User: The target is an N-acetyltransferase domain-containing protein from Bacilli.

Target sequence: MITAKRVEIPKELDDAFFVRQKVFVDEQDVPVHLEMDEYDQSAVHFVAYDDEMPIGAGRIREPEPGVAKVERVCILPQYRGKHLGNLMMETMESYAREASLTTVKLNAQSYAVPFYEKLSYQITSPEFMDAGIPHRAMEKNL

Starting minibinder: MSFEEKFKKMSSEEQLELLYRLARSGAGPKRTRKLIKYLIERTKDPEIKDEAEELYFEMSSDF

Co-folded model of the target and the binder:
């Protein structure tokens, strides 16, 4: 059974980092020191499981009062194409509502903008380059 | 004929099915993302476009 939840114990945090390492470091060649950063200590983390196997991760920072900045959303390769990206976003938004945060912000790769628009996010910046990939800032009022 | 030339001759449905297999392999993520972009830009099937956009999201994972 596939579930997603907020990280509540150290084991679940280790599981979230396991998925992030597999996707960002191992698959996508992101240097570890850029993938893991100072915000991991204060962020709220999320993990998805297939039974006991960690398969997805994400995090929320609060860069300013009332704002949930969604980052590091990832799904293990073998679980892609099963709408688990939607599950992660739903789980993280539900937490943000429960925590009385009013705005979700993220930076989307431009080709993923329509995916976020179907989730009621709107573009809030001109296109900008990050690591050679075009992005747009987006936000959603909860 | 190159792999990319063969890919471009496939139907959108065949392209999407191949892209699921490539995305699940974990091999060559940059190449896979380029092929997903090609499908998104070319397909006239809105359901296939929606699926490809979600797959791109899962492949890129803005960190």
């Amino acid at each position: 059974m596939i579930t997603a939840k907020r990280v509540e114990i150290p084991k679940e945090l280790d599981d979230a980092f396991f998925v992030r390492q597999k996707v960002f470091v191992d698959e996508q060649d992101v240097p570890v020191h850029l993938e893991m950063d100072e915000y991991d200590q204060s962020a709220v983390h999320f993990v998805a499981y297939d039974d006991e196997m960690p398969i997805g991760a994400g995090r929320i920072r609060e860069p300013e009062p009332g704002v949930a900045k969604v980052e590091r959303v990832c799904i293990l390769p073998q679980y892609r194409g099963k709408h688990l990206g939607n599950l992660m976003m739903e789980t993280m938004e539900s937490y943000a509502r429960e925590a009385s945060l009013t705005t979700v912000k993220l930076n989307a790769q431009s080709y993923a903008v329509p995916f976020y628009e179907k989730l009621s996010y709107q573009i809030t910046s001109p296109e900008f380059m990050d690591a050679g990939i075009p992005h747009r800032a987006m936000e959603k009022n909860l | 004929m190159s792999f990319e030339e063969k890919f471009k001759k496939m139907s959108s449905e065949e392209q999407l099915e191949l892209l699921y297999r490539l995305a699940r392999s974990g091999a060559g993520p940059k190449r896979t993302r380029k092929l997903i972009k090609y499908l998104i830009e070319r397909t006239k099937d809105p359901e296939i476009k929606d699926e490809a956009e979600e797959l791109y999201f899962e492949m890129s994972s803005d960190f």

All structures and binding effects here are computed predictions, not experimental measurements.

The first variant combines K37R and E51D. Binder Lys37 rests on target Tyr111, and binder Glu51 grazes target His83. How do these mutations alter predicted recognition of the target?

Advisor: Recognition is essentially unchanged, so the starting design remains the running best. Arg37 still rests on target Tyr111, and Asp51 stays marginal. Both swaps conserve charge, which probably explains the tolerance.

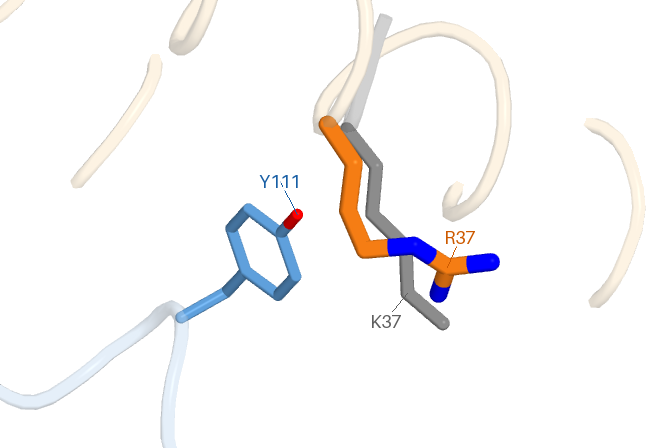
K37R beside target Tyr111, with the old side chain gray, the new one orange and target residues blue. These views use one predicted model apiece and draw its polar contacts as dashes; the text follows the consensus of the predictions, so the two can differ.

User: Next come Y20L and M59V. Binder Tyr20 lies against target Gly81, while binder Met59 touches target Arg80 and hydrogen-bonds through its backbone to target Gln28. Does this variant show enhanced predicted affinity?

Advisor: Yes, enhanced, and it becomes the running best. Leu20 only skims target Gly81, and Val59 keeps just the backbone bond. Elsewhere, binder Pro29 and Arg33 reach target Gln28, and the binder's Glu58 backbone bonds to target Arg80. Smaller side chains may let the binder settle differently, but neither mutation can be credited alone.

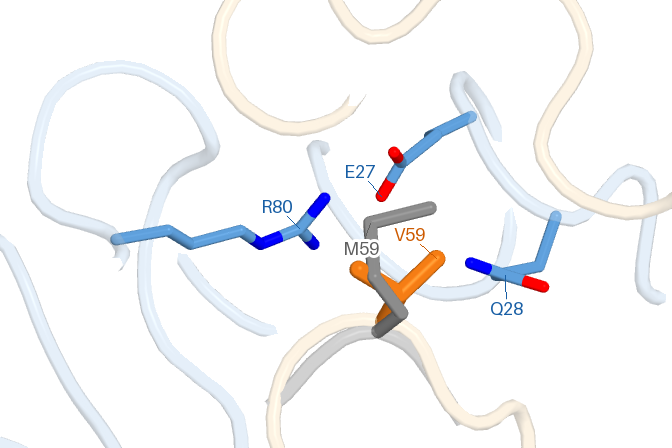
M59V with target Glu27, Gln28 and Arg80.

User: L20M replaces the leucine skimming target Gly81. Does it sacrifice modelled binding strength?

Advisor: Yes, strength is sacrificed, so Leu20 stays. Met20 is just as peripheral, and binder Ala23 and Leu55 gain packing against target Arg80. These contacts do not explain the decline.

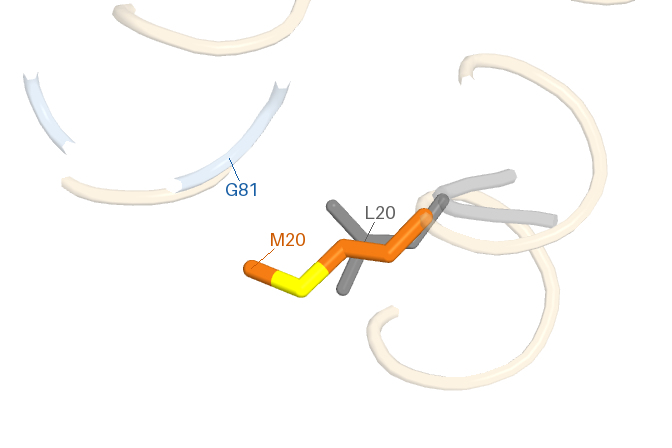
L20M beside target Gly81.

User: Binder Arg24 leans on target Pro77 and Gln78, bonds to the target's Arg80 backbone and sits near its like-charged Lys82. Is R24N predicted to bind more strongly?

Advisor: No, it appears comparable, and Arg24 is kept. Asn24 touches target Gln78 and bonds to the backbones of target Pro77 and Arg80, so a neutral hydrogen-bond donor seems an adequate substitute.

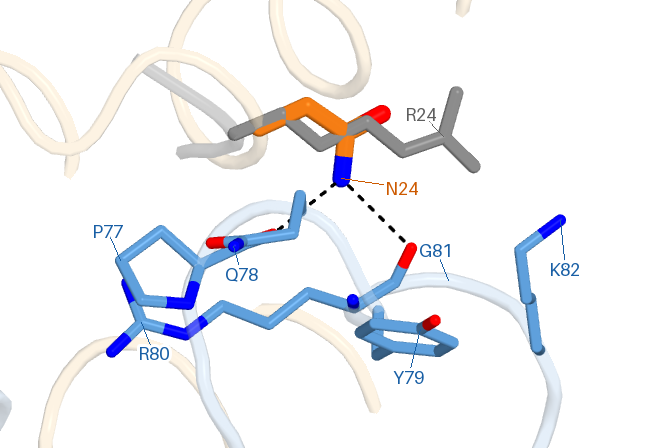
R24N with the target stretch from Pro77 to Lys82.

User: A23N and R24E change that same arginine and binder Ala23, whose backbone bonds to target Arg80. How does predicted recognition change?

Advisor: It worsens greatly, and the pair is dropped. Asn23 bonds to target Arg80 and the target's Pro77 backbone, but Glu24 makes little contact, and binder Pro29 and Arg33 lose target Gln28. Glutamate cannot donate a hydrogen bond to a backbone carbonyl, which may contribute, though Asn23 could also be responsible.

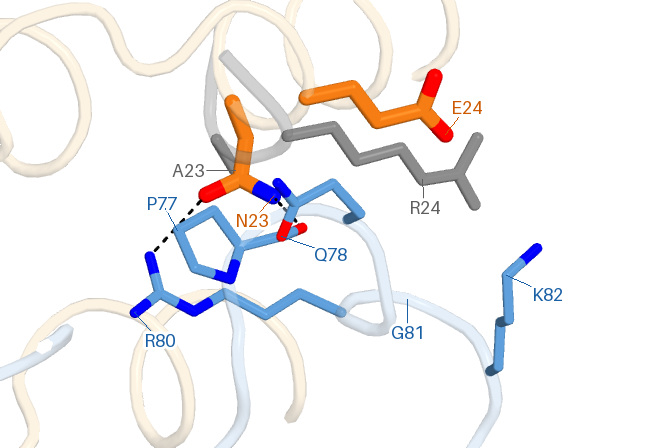
A23N and R24E near target Pro77, Gln78, Arg80 and Lys82.

User: Binder Asp62, in the tail, only brushes target Phe24, Asn107, Ala108 and Gln109. Does D62L show enhanced computed affinity over the running best?

Advisor: Yes, enhanced, and D62L is carried forward. Leu62 nestles against target strand residues Val70, Glu71, Val73 and Leu106, and pairs backbone to backbone with target Arg72 and Val73. Binder Ser60 gains bonds to target Gln28 and Gln109, although binder Pro29 and Arg33 leave Gln28. Leucine probably anchors the tail in a largely nonpolar site where burying a carboxylate would be costly.

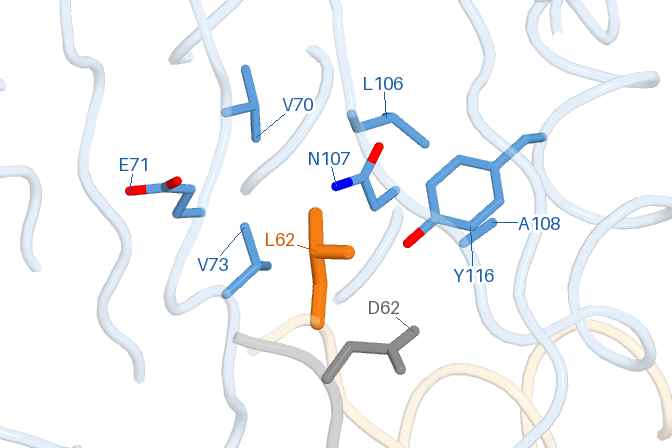
D62L among target Val70, Glu71, Val73 and Leu106.

User: Binder Pro29 touches target Glu27. Binder Ser61 contacts target Phe24 and Cys74 and bonds to target Gln28. Do P29F and S61G together sacrifice predicted strength?

Advisor: No, strength improves, and both join the running best. Phe29 covers target Glu27 and Gln28, while Gly61 makes only faint contacts. Binder Asp50, Tyr56 and Phe57 gain packing on target Lys118, Gln109 and Met89 respectively, though binder Ser60 loses its bond to Gln109. The added ring or a more flexible tail could be helping, and this variant cannot separate them.

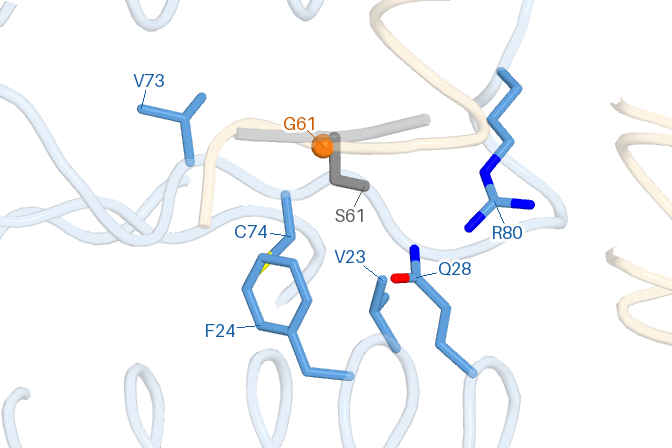
S61G with target Phe24, Gln28, Val73 and Cys74.

User: Binder Ile40 rests on target Tyr111, and binder Phe57 sits among target Val73, Gly85, Met89, Phe115 and Tyr116. Is I40Q with F57M predicted to bind more strongly?

Advisor: No, it appears to bind far more weakly and is discarded. No reliable bound arrangement emerges, so the new contacts are unknown. Removing a ring from a hydrophobic pocket and making a nonpolar contact polar are both plausible causes.

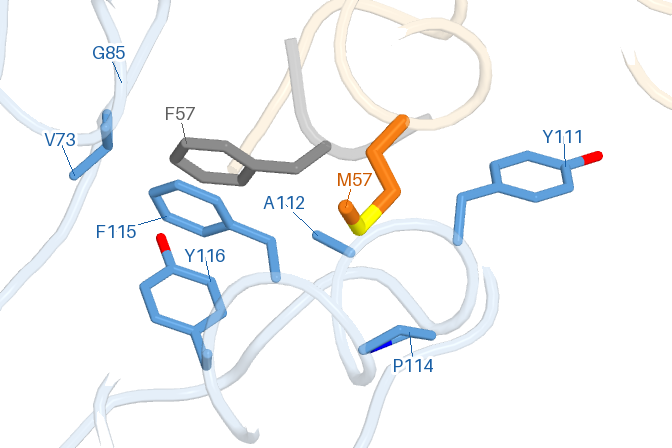
F57M with target Val73, Gly85, Phe115 and Tyr116.

User: K37R returns, paired with F63R. Binder Lys37 touches target Tyr111. Binder Phe63 contacts target Phe24, Val30, Glu35 and Arg72, and its backbone bonds to that arginine. How is modelled recognition altered?

Advisor: It is about the same, so neither is adopted. Arg37 stays on target Tyr111. Arg63 retains the backbone bonds and the packing on target Phe24 and Val30, adding a salt bridge to target Glu35 and a bond to the target's Leu34 backbone. Repulsion from nearby target Arg72 may cancel those gains.

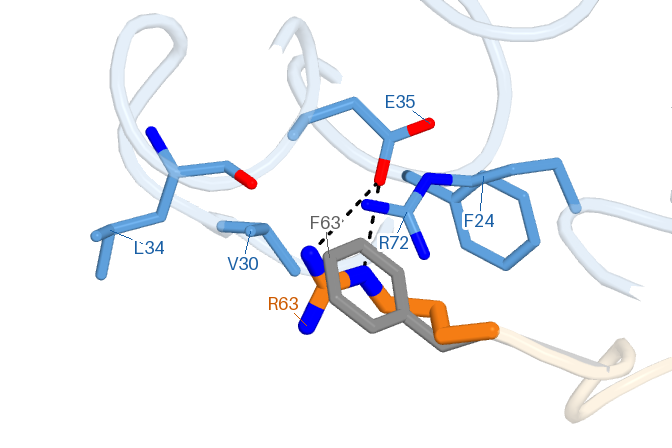
F63R among target Phe24, Val30, Leu34, Glu35 and Arg72.

User: Binder Glu54 hydrogen-bonds to target His83 and Asn86, lying against that histidine and target Phe115. Does E54Y show enhanced predicted affinity?

Advisor: No, sharply diminished, so Glu54 stays. Tyr54 preserves the packing but loses the hydrogen bonds, and binder Ile40, Tyr56 and Phe57 each give up some contact. The site seems to need the carboxylate's polar interactions, which aromatic bulk does not replace.

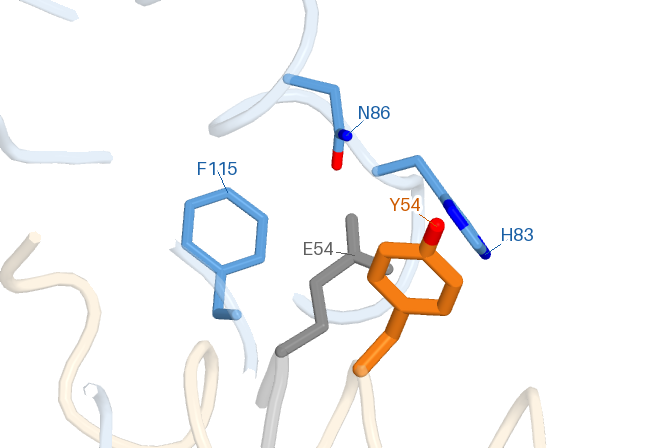
E54Y beside target His83, Asn86 and Phe115.

User: Binder Tyr56 bonds to target Gln109 and lies against it and target Tyr111 and Ala112, while binder Phe57 fills the hydrophobic pocket. Do Y56E and F57I sacrifice computed strength?

Advisor: Yes, a great deal, and the running best stands. Glu56 hardly reaches the target, Ile57 misses target Val73, Met89 and Tyr116, and binder Ile40 and Glu41 come off target Tyr111. The smaller side chains probably leave this surface poorly filled, though their separate shares are unknown.

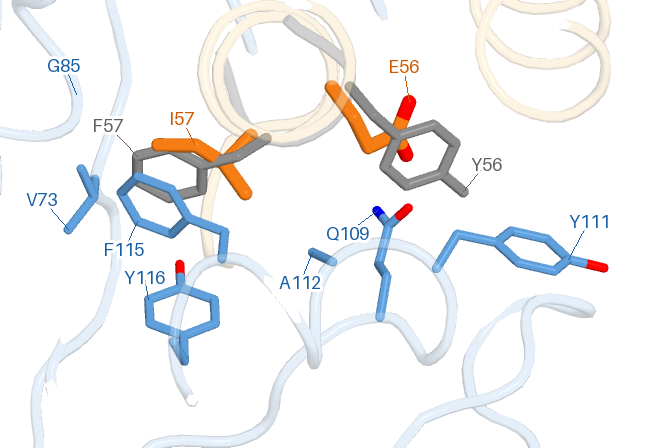
Y56E and F57I with target Val73, Gln109, Tyr111, Phe115 and Tyr116.

User: Binder Glu41 touches and bonds to target Tyr111. Binder Glu58 lies along target Arg80 and bonds to the backbone of target Gly81, Leu84 and Gly85. Is E41D with E58R predicted to bind more strongly?

Advisor: No, it appears far weaker and is set aside, with no dependable placement on the target. Glu58 probably accepts bonds from backbone amides at the start of a target helix, a role arginine cannot fill. The shorter Asp41 may also fall short of target Tyr111.

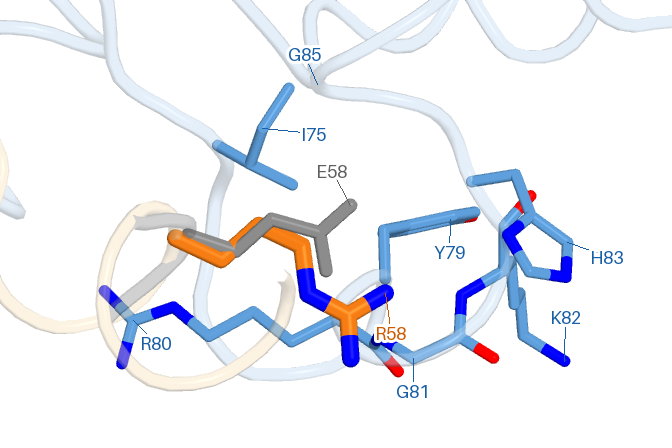
E58R overlaid on the earlier design's pose, near target Arg80, Gly81, His83 and Gly85.

User: E54R and V59Q change the glutamate contacting target His83, Asn86 and Phe115, and the valine whose backbone bonds to target Gln28. What happens to predicted recognition?

Advisor: It worsens severely, and neither is kept. The binder docks differently, with Arg54 against target Tyr111 and the Gln59 backbone bonded to target Arg80. As with E54Y, losing the carboxylate is a likely cause, although V59Q may contribute.

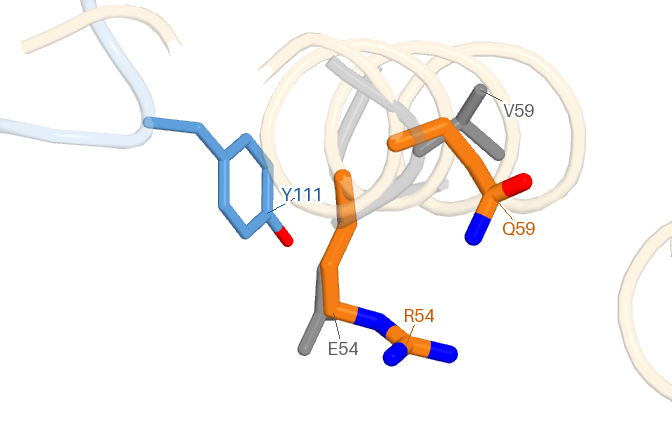
E54R and V59Q with target Tyr111, the old binder superimposed on the new pose.

User: Binder Gly26, in a loop, grazes target Glu27 and Pro77, and binder Leu55 grazes target Arg80 and Gly81. Does G26A with L55V enhance modelled affinity?

Advisor: No, it is greatly diminished, so both are rejected. The new residues remain marginal, and small shifts elsewhere, such as binder Tyr56 losing its packing on target Gln109, hardly explain the drop. The loop may need glycine's backbone freedom, or branched valine may suit the helix poorly.

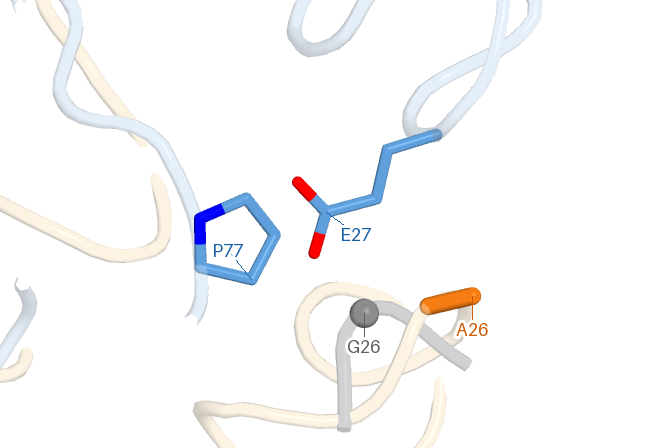
G26A near target Glu27 and Pro77.

User: Binder Asp50 sits against target Lys118 in a salt bridge. Does D50A sacrifice predicted strength?

Advisor: Yes, heavily, and Asp50 stays. The variant has no trustworthy bound position. Alanine cannot pair with lysine's charge, which suggests that the salt bridge matters.

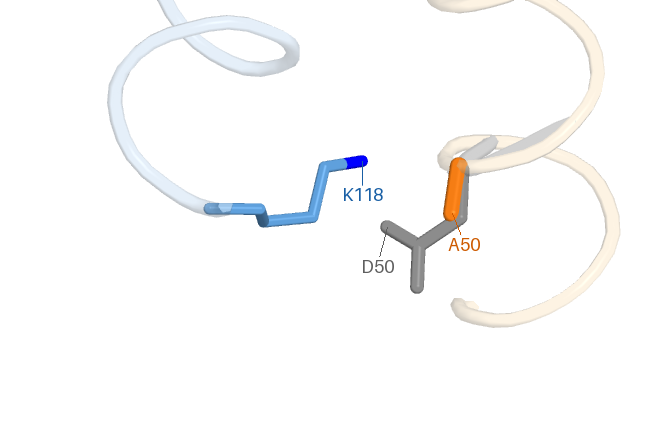
D50A overlaid on the earlier design's pose, beside target Lys118.

User: D50S puts serine in place of that same partner of target Lys118. Is it predicted to bind more strongly than the running best?

Advisor: No, it appears much weaker and is not kept. Again the complex is too uncertain for contacts to be read. A hydroxyl does not rescue the position, so the negative charge is probably what counts.

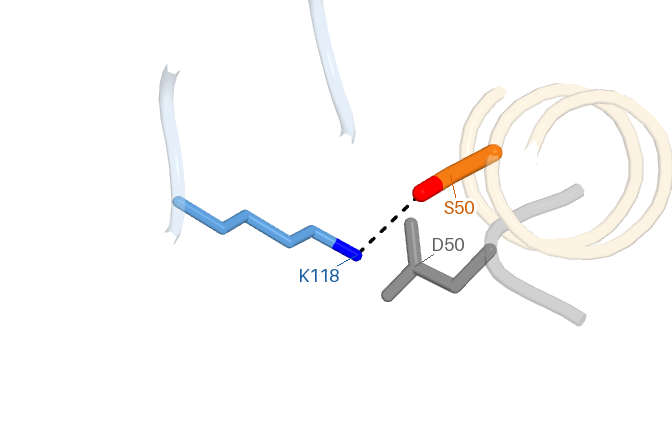
D50S beside target Lys118.

User: Which design is best overall?

Advisor: The one carrying Y20L, P29F, M59V, S61G and D62L. It is predicted to bind far better than the start, with a confidently modelled interface.

Final sequence: MSFEEKFKKMSSEEQLELLLRLARSGAGFKRTRKLIKYLIERTKDPEIKDEAEELYFEVSGLF

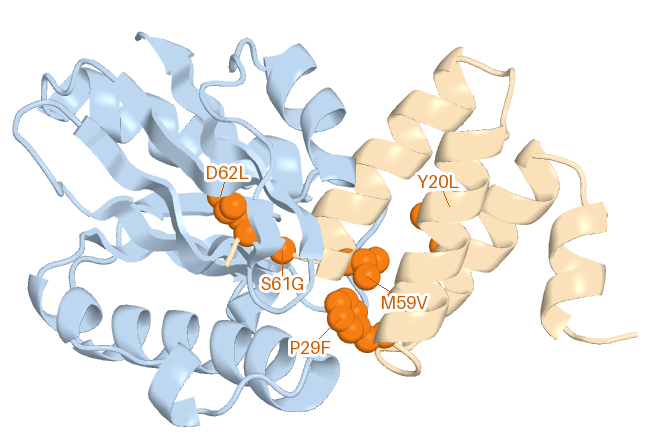
The final complex, with the target pale blue, the binder pale orange and side chains that differ from the start as orange spheres.

User: What does this target want from a binder?

Advisor: The predictions favor a helix combining acidic and aromatic side chains. Binder Asp50 pairs with target Lys118, binder Glu54 with target His83 and Asn86, and binder Glu58 with the target backbone around Gly85. Binder Phe57 fills the pocket by target Met89 and Phe115, while binder Tyr56, Ile40 and Glu41 surround target Tyr111. The evidence is cleanest for Asp50 and Glu54, since the others change only in pairs.

In the tail, they favor a hydrophobic Leu62 against the target's strands, with backbone pairing to target Arg72 and Val73. Binder Leu20 with Val59, and Phe29 with Gly61, help as pairs. Asparagine at binder position 24 and arginine at 37 and 63 appear tolerated.

They argue against removing or reversing the acidic anchors, shrinking the aromatics at 56 and 57, placing methionine at 20, and combining A23N with R24E or G26A with L55V.